Researcher: The target is a galectin from Mormyridae, possibly a single domain of it.

Target sequence: MNLTMTGMPLKATKQLKITAIPNLDARRFMISVGHQENATALIFDVRFNHQGDLRVIILNSLRNGSYSTEKREKHFLFQEAKEFEITITFNREEFHVKIPDDYPVSFPNCFGDDQYSFIQVFGDINIKSFNIE

Starting binder: MRTKRYRVDLDGRVFELEVTGFTPEQRETYRRIARRFLEEVEEELGVDFDIDDDVLDGNFVIR

Predicted starting complex, target first:
């Protein structure tokens, strides 16, 4: 599935909470937060089994077609067919992502902005809720 | 006197709302329109969208 949202910006004073259920045969899903597809400050790429990566999370940013330095996180408690919640907050210096079970992952906010109006959820999941609170 | 645009696209099912020509005094009316839009999107897509009021009425885009 591919969900894109514009006009409802994630601000540094707010939390983005997404609940979803990975497909039984899920290979990968990704959450992107940025200004547009080619200007993405946070790429949060959850790989069950994708391009040789097994049960790892890859964080990156994308500016004008160029990826930054990826961060790999091996703490992986996502399960196929099991509902999860991800919470994303940030300030001008860092993104903070809570993954199952409330485990914190951080990534630099290299764009340094305090709001992002483009949000995408893509991959082998069924989305249940999308909250900015 | 501004334009605000909301867009939700799920697998090519596109929902858009564009609001133009309102004043800051009309902020509450604007929020009600945006809430109704999201309620319709929720019903059609089967996805819960819970978006705070100050996110819905924050930024204006001129088109």
């Amino acid at each position: 599935m591919n969900l894109t949202m514009t006009g409802m910006p994630l601000k540094a004073t707010k939390q983005l909470k997404i609940t979803a259920i990975p497909n039984l045969d899920a290979r990968r899903f990704m959450i992107s937060v940025g200004h547009q597809e080619n200007a993405t400050a946070l790429i949060f790429d959850v790989r069950f089994n994708h391009q040789g990566d097994l049960r790892v999370i890859i964080l990156n940013s994308l500016r004008n077609g160029s990826y930054s330095t990826e961060k790999r996180e091996k703490h992986f408690l996502f399960q196929e067919a099991k509902e999860f919640e991800i919470t994303i907050t940030f300030n001008r210096e860092e993104f903070h992502v809570k993954i199952p079970d409330d485990y914190p992952v951080s990534f630099p906010n290299c764009f340094g902005d305090d709001q992002y109006s483009f949000i995408q959820v893509f991959g082998d999941i069924n989305i249940k809720s999308f909250n900015i609170e | 006197m501004r334009t605000k645009r909301y867009r939700v696209d799920l697998d090519g099912r596109v929902f858009e709302l564009e609001v133009t020509g309102f004043t800051p005094e009309q902020r509450e009316t604007y929020r009600r329109i945006a809430r109704r839009f999201l309620e319709e999107v929720e019903e059609e897509l089967g996805v819960d969208f819970d978006i705070d009021d100050d996110v819905l009425d924050g930024n204006f885009v001129i088109r």

Modeller: All structures and binding effects here are computed predictions, with no experimental measurements behind them.

Researcher: The first step pairs Arg5→Ala with Leu38→Glu. The binder's Arg5, on strand 1, only grazes target Thr6 and Gly7, while Leu38, on helix 1, rests against target Met8. What happens?

Modeller: The modelled interface deteriorates sharply, and no reliable pose emerges. A charge beside a greasy methionine is a plausible cause, though either substitution could contribute. The starting design remains our reference for comparison.

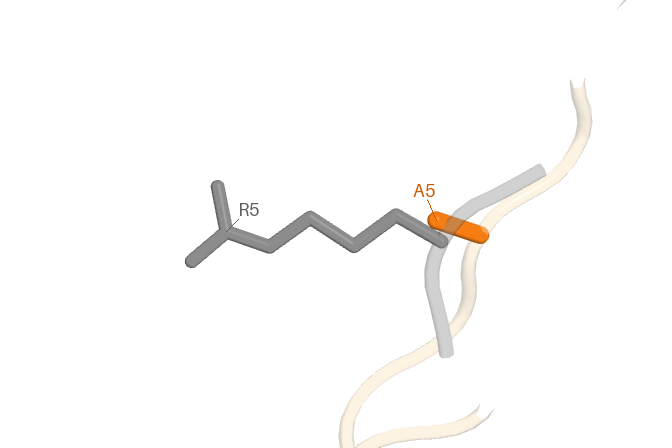
Arg5→Ala, with the old side chain gray and the new orange; target residues, blue in close-ups, are too distant to be drawn here. The close-ups each come from a single predicted structure, whose polar contacts are dashed; the text goes by what most predictions agree on, which may be fewer bonds.

Researcher: What about Asp54→Met? On helix 2, Asp54 forms a salt bridge with target Lys14, and its backbone hydrogen-bonds to target Lys11.

Modeller: That gives a predicted loss. Met54 lies against target Met8 and Phe130 instead, while the binder's Ile51 loses both. The methionine seems to displace useful packing while giving up the lysine contacts.

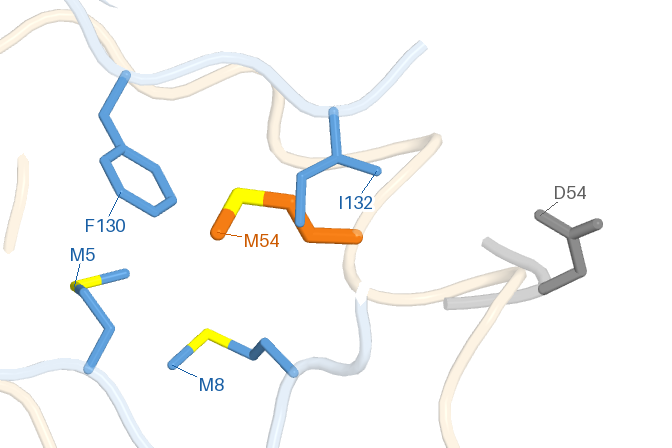
Asp54→Met, with the old binder laid onto the new pose, near target Met5, Met8, Phe130 and Ile132.

Researcher: Take Asp52→Tyr with Leu56→Ile. Asp52, in a loop, salt-bridges target Lys14, touches Glu133 and pairs its backbone with Ile132. Leu56, on helix 2, contacts target Met8.

Modeller: The modelled interface deteriorates. Tyr52 keeps the backbone bond and Glu133 contact but loses Lys14, and Ile56 finds no stable partner. Either the missing charge or the reshaped hydrophobic side chain could be responsible.

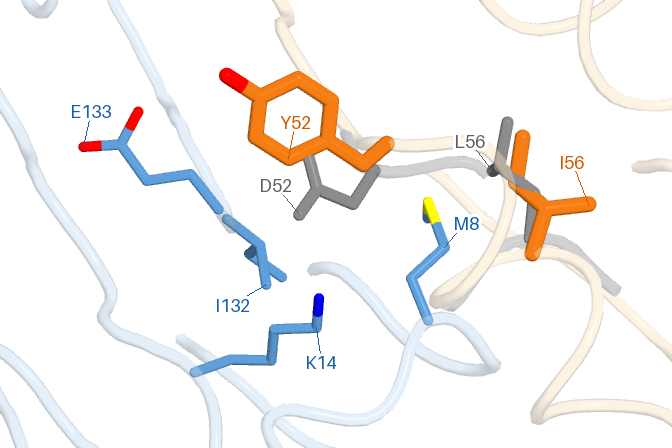
Asp52→Tyr and Leu56→Ile beside target Met8, Lys14, Ile132 and Glu133.

Researcher: And Phe49→Ile with Asp54→Ser? Phe49, on strand 3, sits against target Met5 and Phe130, and Asp54 engages the two target lysines.

Modeller: The prediction is essentially unchanged, so the reference stays. Ile49 retains only Met5, while Ser54 keeps the bond to Lys11 and hydrogen-bonds to Lys14. A small polar residue can apparently stand in for the salt bridge, and the ring at 49 looks dispensable.

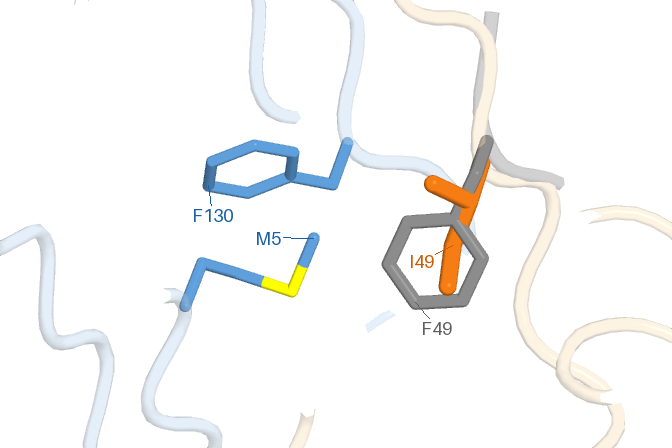
Phe49→Ile beside target Met5 and Phe130.

Researcher: How does Val47→Met fare? This loop valine leans on target Ile127.

Modeller: There is no appreciable predicted gain or loss. Met47 contacts the same isoleucine, so the added length seems to buy nothing.

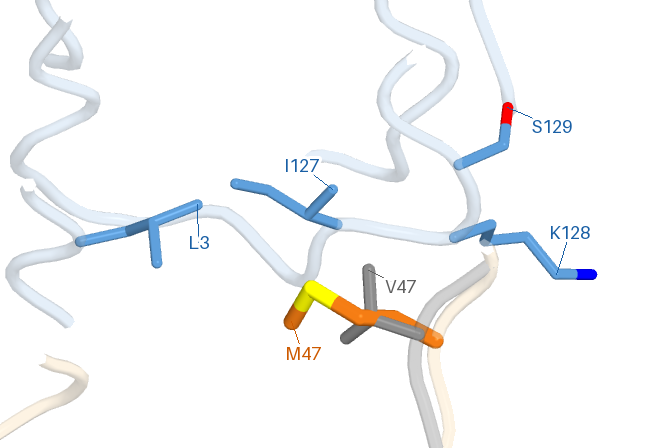
Val47→Met near target Leu3, Ile127, Lys128 and Ser129.

Researcher: Consider Arg5→Lys with Leu38→Ile, at the positions that skim target Thr6 and Gly7 and contact target Met8, respectively.

Modeller: The modelled interface holds steady. Lys5 stays peripheral and Ile38 still meets Met8. Preserving the charge at one site and the hydrophobicity at the other probably explains the tolerance.

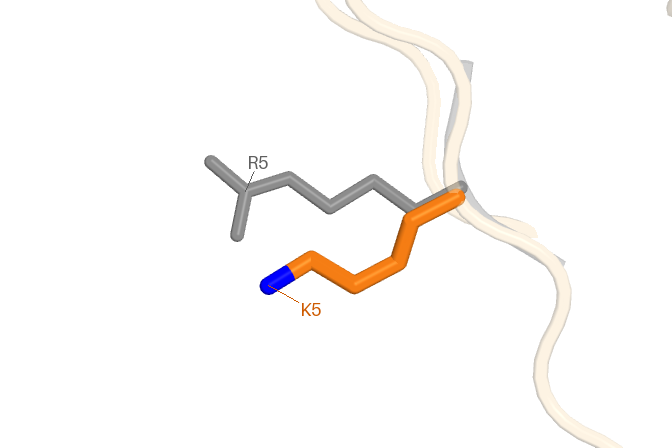
Arg5→Lys, with no target residue near enough to draw.

Researcher: What does Leu10→Val do? Leu10, on strand 1, nestles against target Met1 and Leu3.

Modeller: It brings a large predicted loss. Val10 touches both residues, and the binder's Phe49 even picks up Leu3, so the contacts don't explain it. Perhaps the shorter side chain fills the space less well.

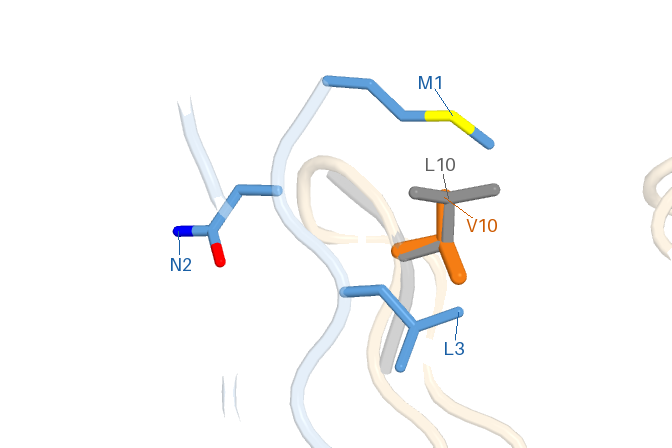
Leu10→Val beside target Met1, Asn2 and Leu3.

Researcher: Now Phe49→Lys with Asp52→Ser. The old residues supply packing against target Met5 and Phe130 and the salt bridge to target Lys14.

Modeller: The modelled interface deteriorates badly, leaving no dependable pose. The pair puts a charge on a hydrophobic patch and removes a complementary charge elsewhere, and either might do the damage.

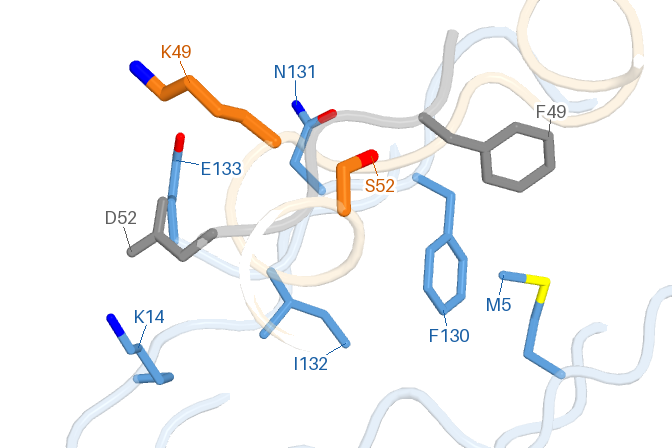
Phe49→Lys and Asp52→Ser laid onto the earlier pose, near target Met5, Lys14, Phe130 and Ile132.

Researcher: What about Arg5→His alone, where the arginine just brushes target Thr6 and Gly7?

Modeller: The predicted result is about level. His5 is equally marginal, suggesting that the interface doesn't depend on arginine here.

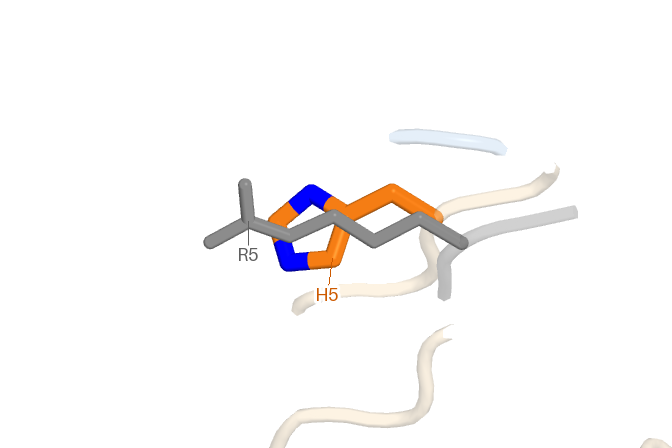
Arg5→His, with no target residue within drawing range.

Researcher: This step combines Arg7→Gly and Asp11→Asn. Arg7, on strand 1, pairs its backbone with target Thr6. Asp11, in the following loop, touches target Met1 and hydrogen-bonds to the backbone of Asn2.

Modeller: A large predicted loss follows, with no trustworthy pose. Glycine's flexibility may loosen the strand, or asparagine may serve Asn2 less well; the two can't be separated.

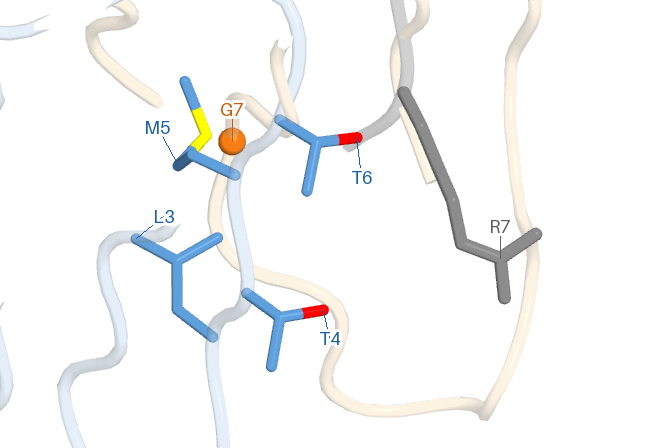
Arg7→Gly laid onto the earlier pose, beside target Leu3, Thr4, Met5 and Thr6.

Researcher: And Tyr6→Leu with Phe49→Leu? Tyr6, on strand 1, only skirts target Thr6, Gly7 and Met8, while Phe49 contacts target Met5 and Phe130.

Modeller: The modelled interface improves, and this becomes the reference. Leu6 packs against Met8, and Leu49 keeps Met5 but not Phe130. Leucine may fit the methionines better than the rings do, though neither substitution can take sole credit.

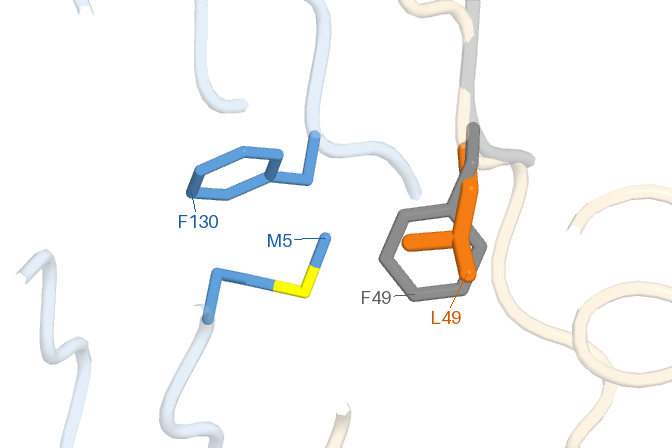
Phe49→Leu beside target Met5 and Phe130.

Researcher: Then Val47→Ile with Asp50→Ala? Val47 now has only glancing contacts, including target Ile127 and Ser129. Asp50, on strand 3, touches target Asn131 and pairs its backbone with Phe130 and Ile132.

Modeller: This is a predicted gain, and both are carried forward. Ile47 settles against Ile127 and Ser129. Ala50 retains the Asn131 contact and hydrogen-bonds through its backbone to Asn131 and Ile132. Fuller packing may help, as may removing an acid near target Glu133.

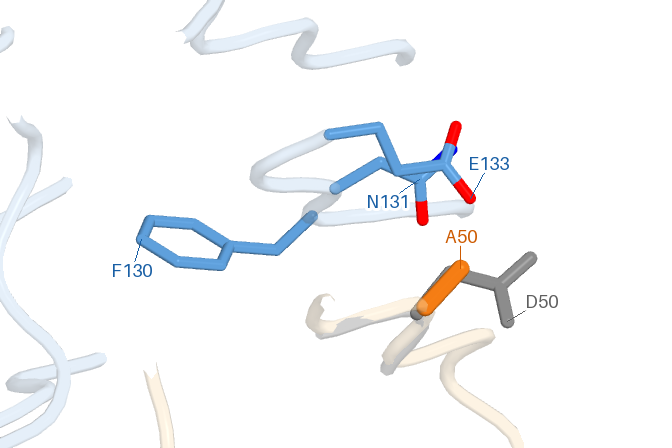
Asp50→Ala near target Phe130, Asn131 and Glu133.

Researcher: What about Ile51→Val with Asp52→Val? Ile51, on strand 3, lies among target Met8, Phe130 and Ile132. Asp52 bridges to target Lys14 but also sits near the like-charged Glu133.

Modeller: The modelled interface deteriorates markedly. Val51 scarcely reaches Ile132, and Val52 keeps its backbone bond and packing but cannot form the salt bridge. Those losses probably outweigh any relief from repulsion.

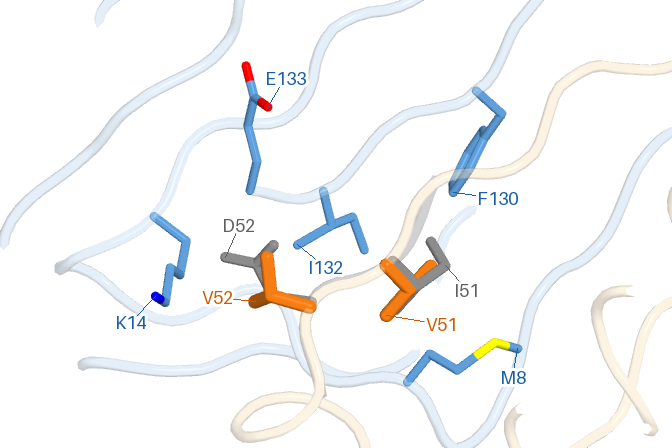
Ile51→Val and Asp52→Val near target Met8, Lys14, Phe130, Ile132 and Glu133.

Researcher: Suppose Leu10→Val comes with Asp52→Asn, altering the residues that contact target Met1 and Leu3 and bridge to target Lys14.

Modeller: The predicted loss is large. Val10 keeps its partners, but Asn52 hardly contacts Lys14, Ile132 or Glu133. Since Leu10→Val alone is so costly in the earlier step, asparagine's share is uncertain.

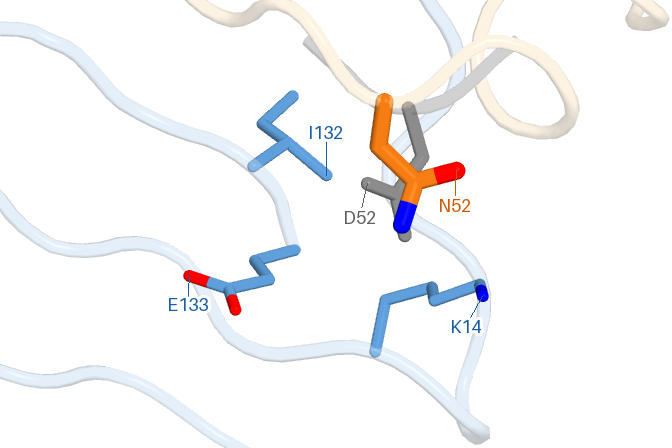
Asp52→Asn beside target Lys14, Ile132 and Glu133.

Researcher: How about Arg7→Asn with Asp48→Asn? Arg7 pairs with target Thr6. Asp48, on strand 3, makes backbone bonds to target Lys128 and Phe130 and touches Ser129.

Modeller: The modelled interface deteriorates severely, with no credible pose. Asparagine could in principle make the same backbone bonds, so those contacts don't account for it. Strand stability or charge balance may be involved.

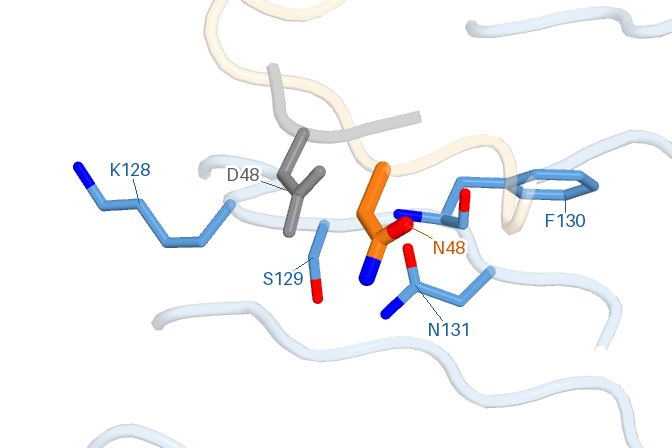
Asp48→Asn laid onto the earlier pose, beside target Lys128, Ser129, Phe130 and Asn131.

Researcher: Take Arg5→Asp with Leu6→Phe. Arg5 still grazes target Thr6 and Gly7, and Leu6 now rests on target Gly7 and Met8.

Modeller: The result is a predicted loss. Asp5 stays peripheral and Phe6 keeps both partners, but the binder's Leu49 loses target Met5. The ring may disturb nearby packing, or the charge reversal may unsettle the strand.

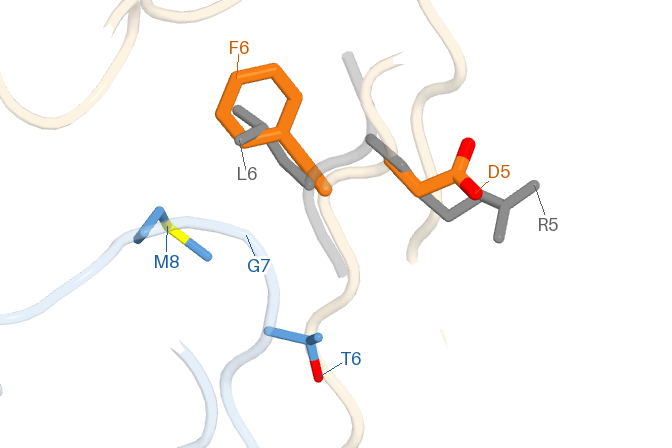
Arg5→Asp and Leu6→Phe near target Thr6, Gly7 and Met8.

Researcher: And Gly58→Ser? This loop glycine makes only slight contact with target Lys11.

Modeller: The modelled interface improves, and the substitution joins the reference. Ser58 touches target Pro9 and hydrogen-bonds to Lys11. A small polar side chain probably suits this edge by adding contacts with little bulk.

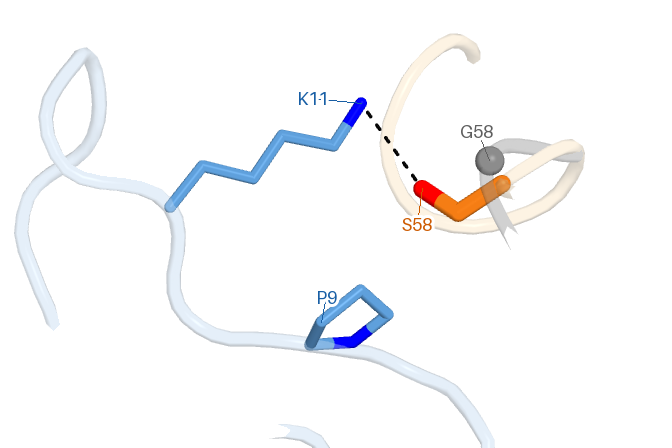
Gly58→Ser beside target Pro9 and Lys11.

Researcher: Which design is best overall?

Modeller: The one carrying Tyr6→Leu, Val47→Ile, Phe49→Leu, Asp50→Ala and Gly58→Ser. It has a confidently modelled interface and a large predicted gain over the start.

Final binder: MRTKRLRVDLDGRVFELEVTGFTPEQRETYRRIARRFLEEVEEELGIDLAIDDDVLDSNFVIR

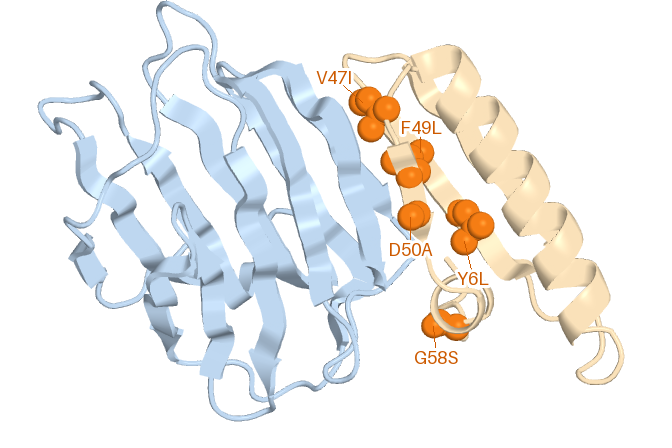
The whole final complex, target pale blue and binder pale orange, with side chains that differ from the start as orange spheres.

Researcher: So what does this target want from a binder?

Modeller: The predictions favor backbone pairing along two target strands: binder Arg7, Asp9 and Asp11 with target Thr6, Thr4 and Asn2, and binder Asp48, Ala50 and Asp52 with the stretch from target Lys128 to Ile132.

Between those strands they favor aliphatic side chains. Binder Leu6, Leu38, Ile51, Val55 and Leu56 gather around target Met8, with Ile51 also reaching Phe130 and Ile132. Binder Val8 covers target Met5, Leu10 covers Met1 and Leu3, and Ile47 covers Ile127. Leucine is retained at 49, although it has no steady target contact in the final model.

Near target Lys11 and Lys14, they favor polar partners: aspartate at 52, aspartate or perhaps serine at 54, and serine at 58. Position 5 accepts arginine, lysine or histidine.

The clearest things to avoid are valine at 10 and methionine at 54, each a predicted loss on its own. Charges at 38 or 49, shortening Ile51, and replacing Arg7, Asp11, Asp48 or Asp52 also look risky, though that evidence comes only from paired substitutions.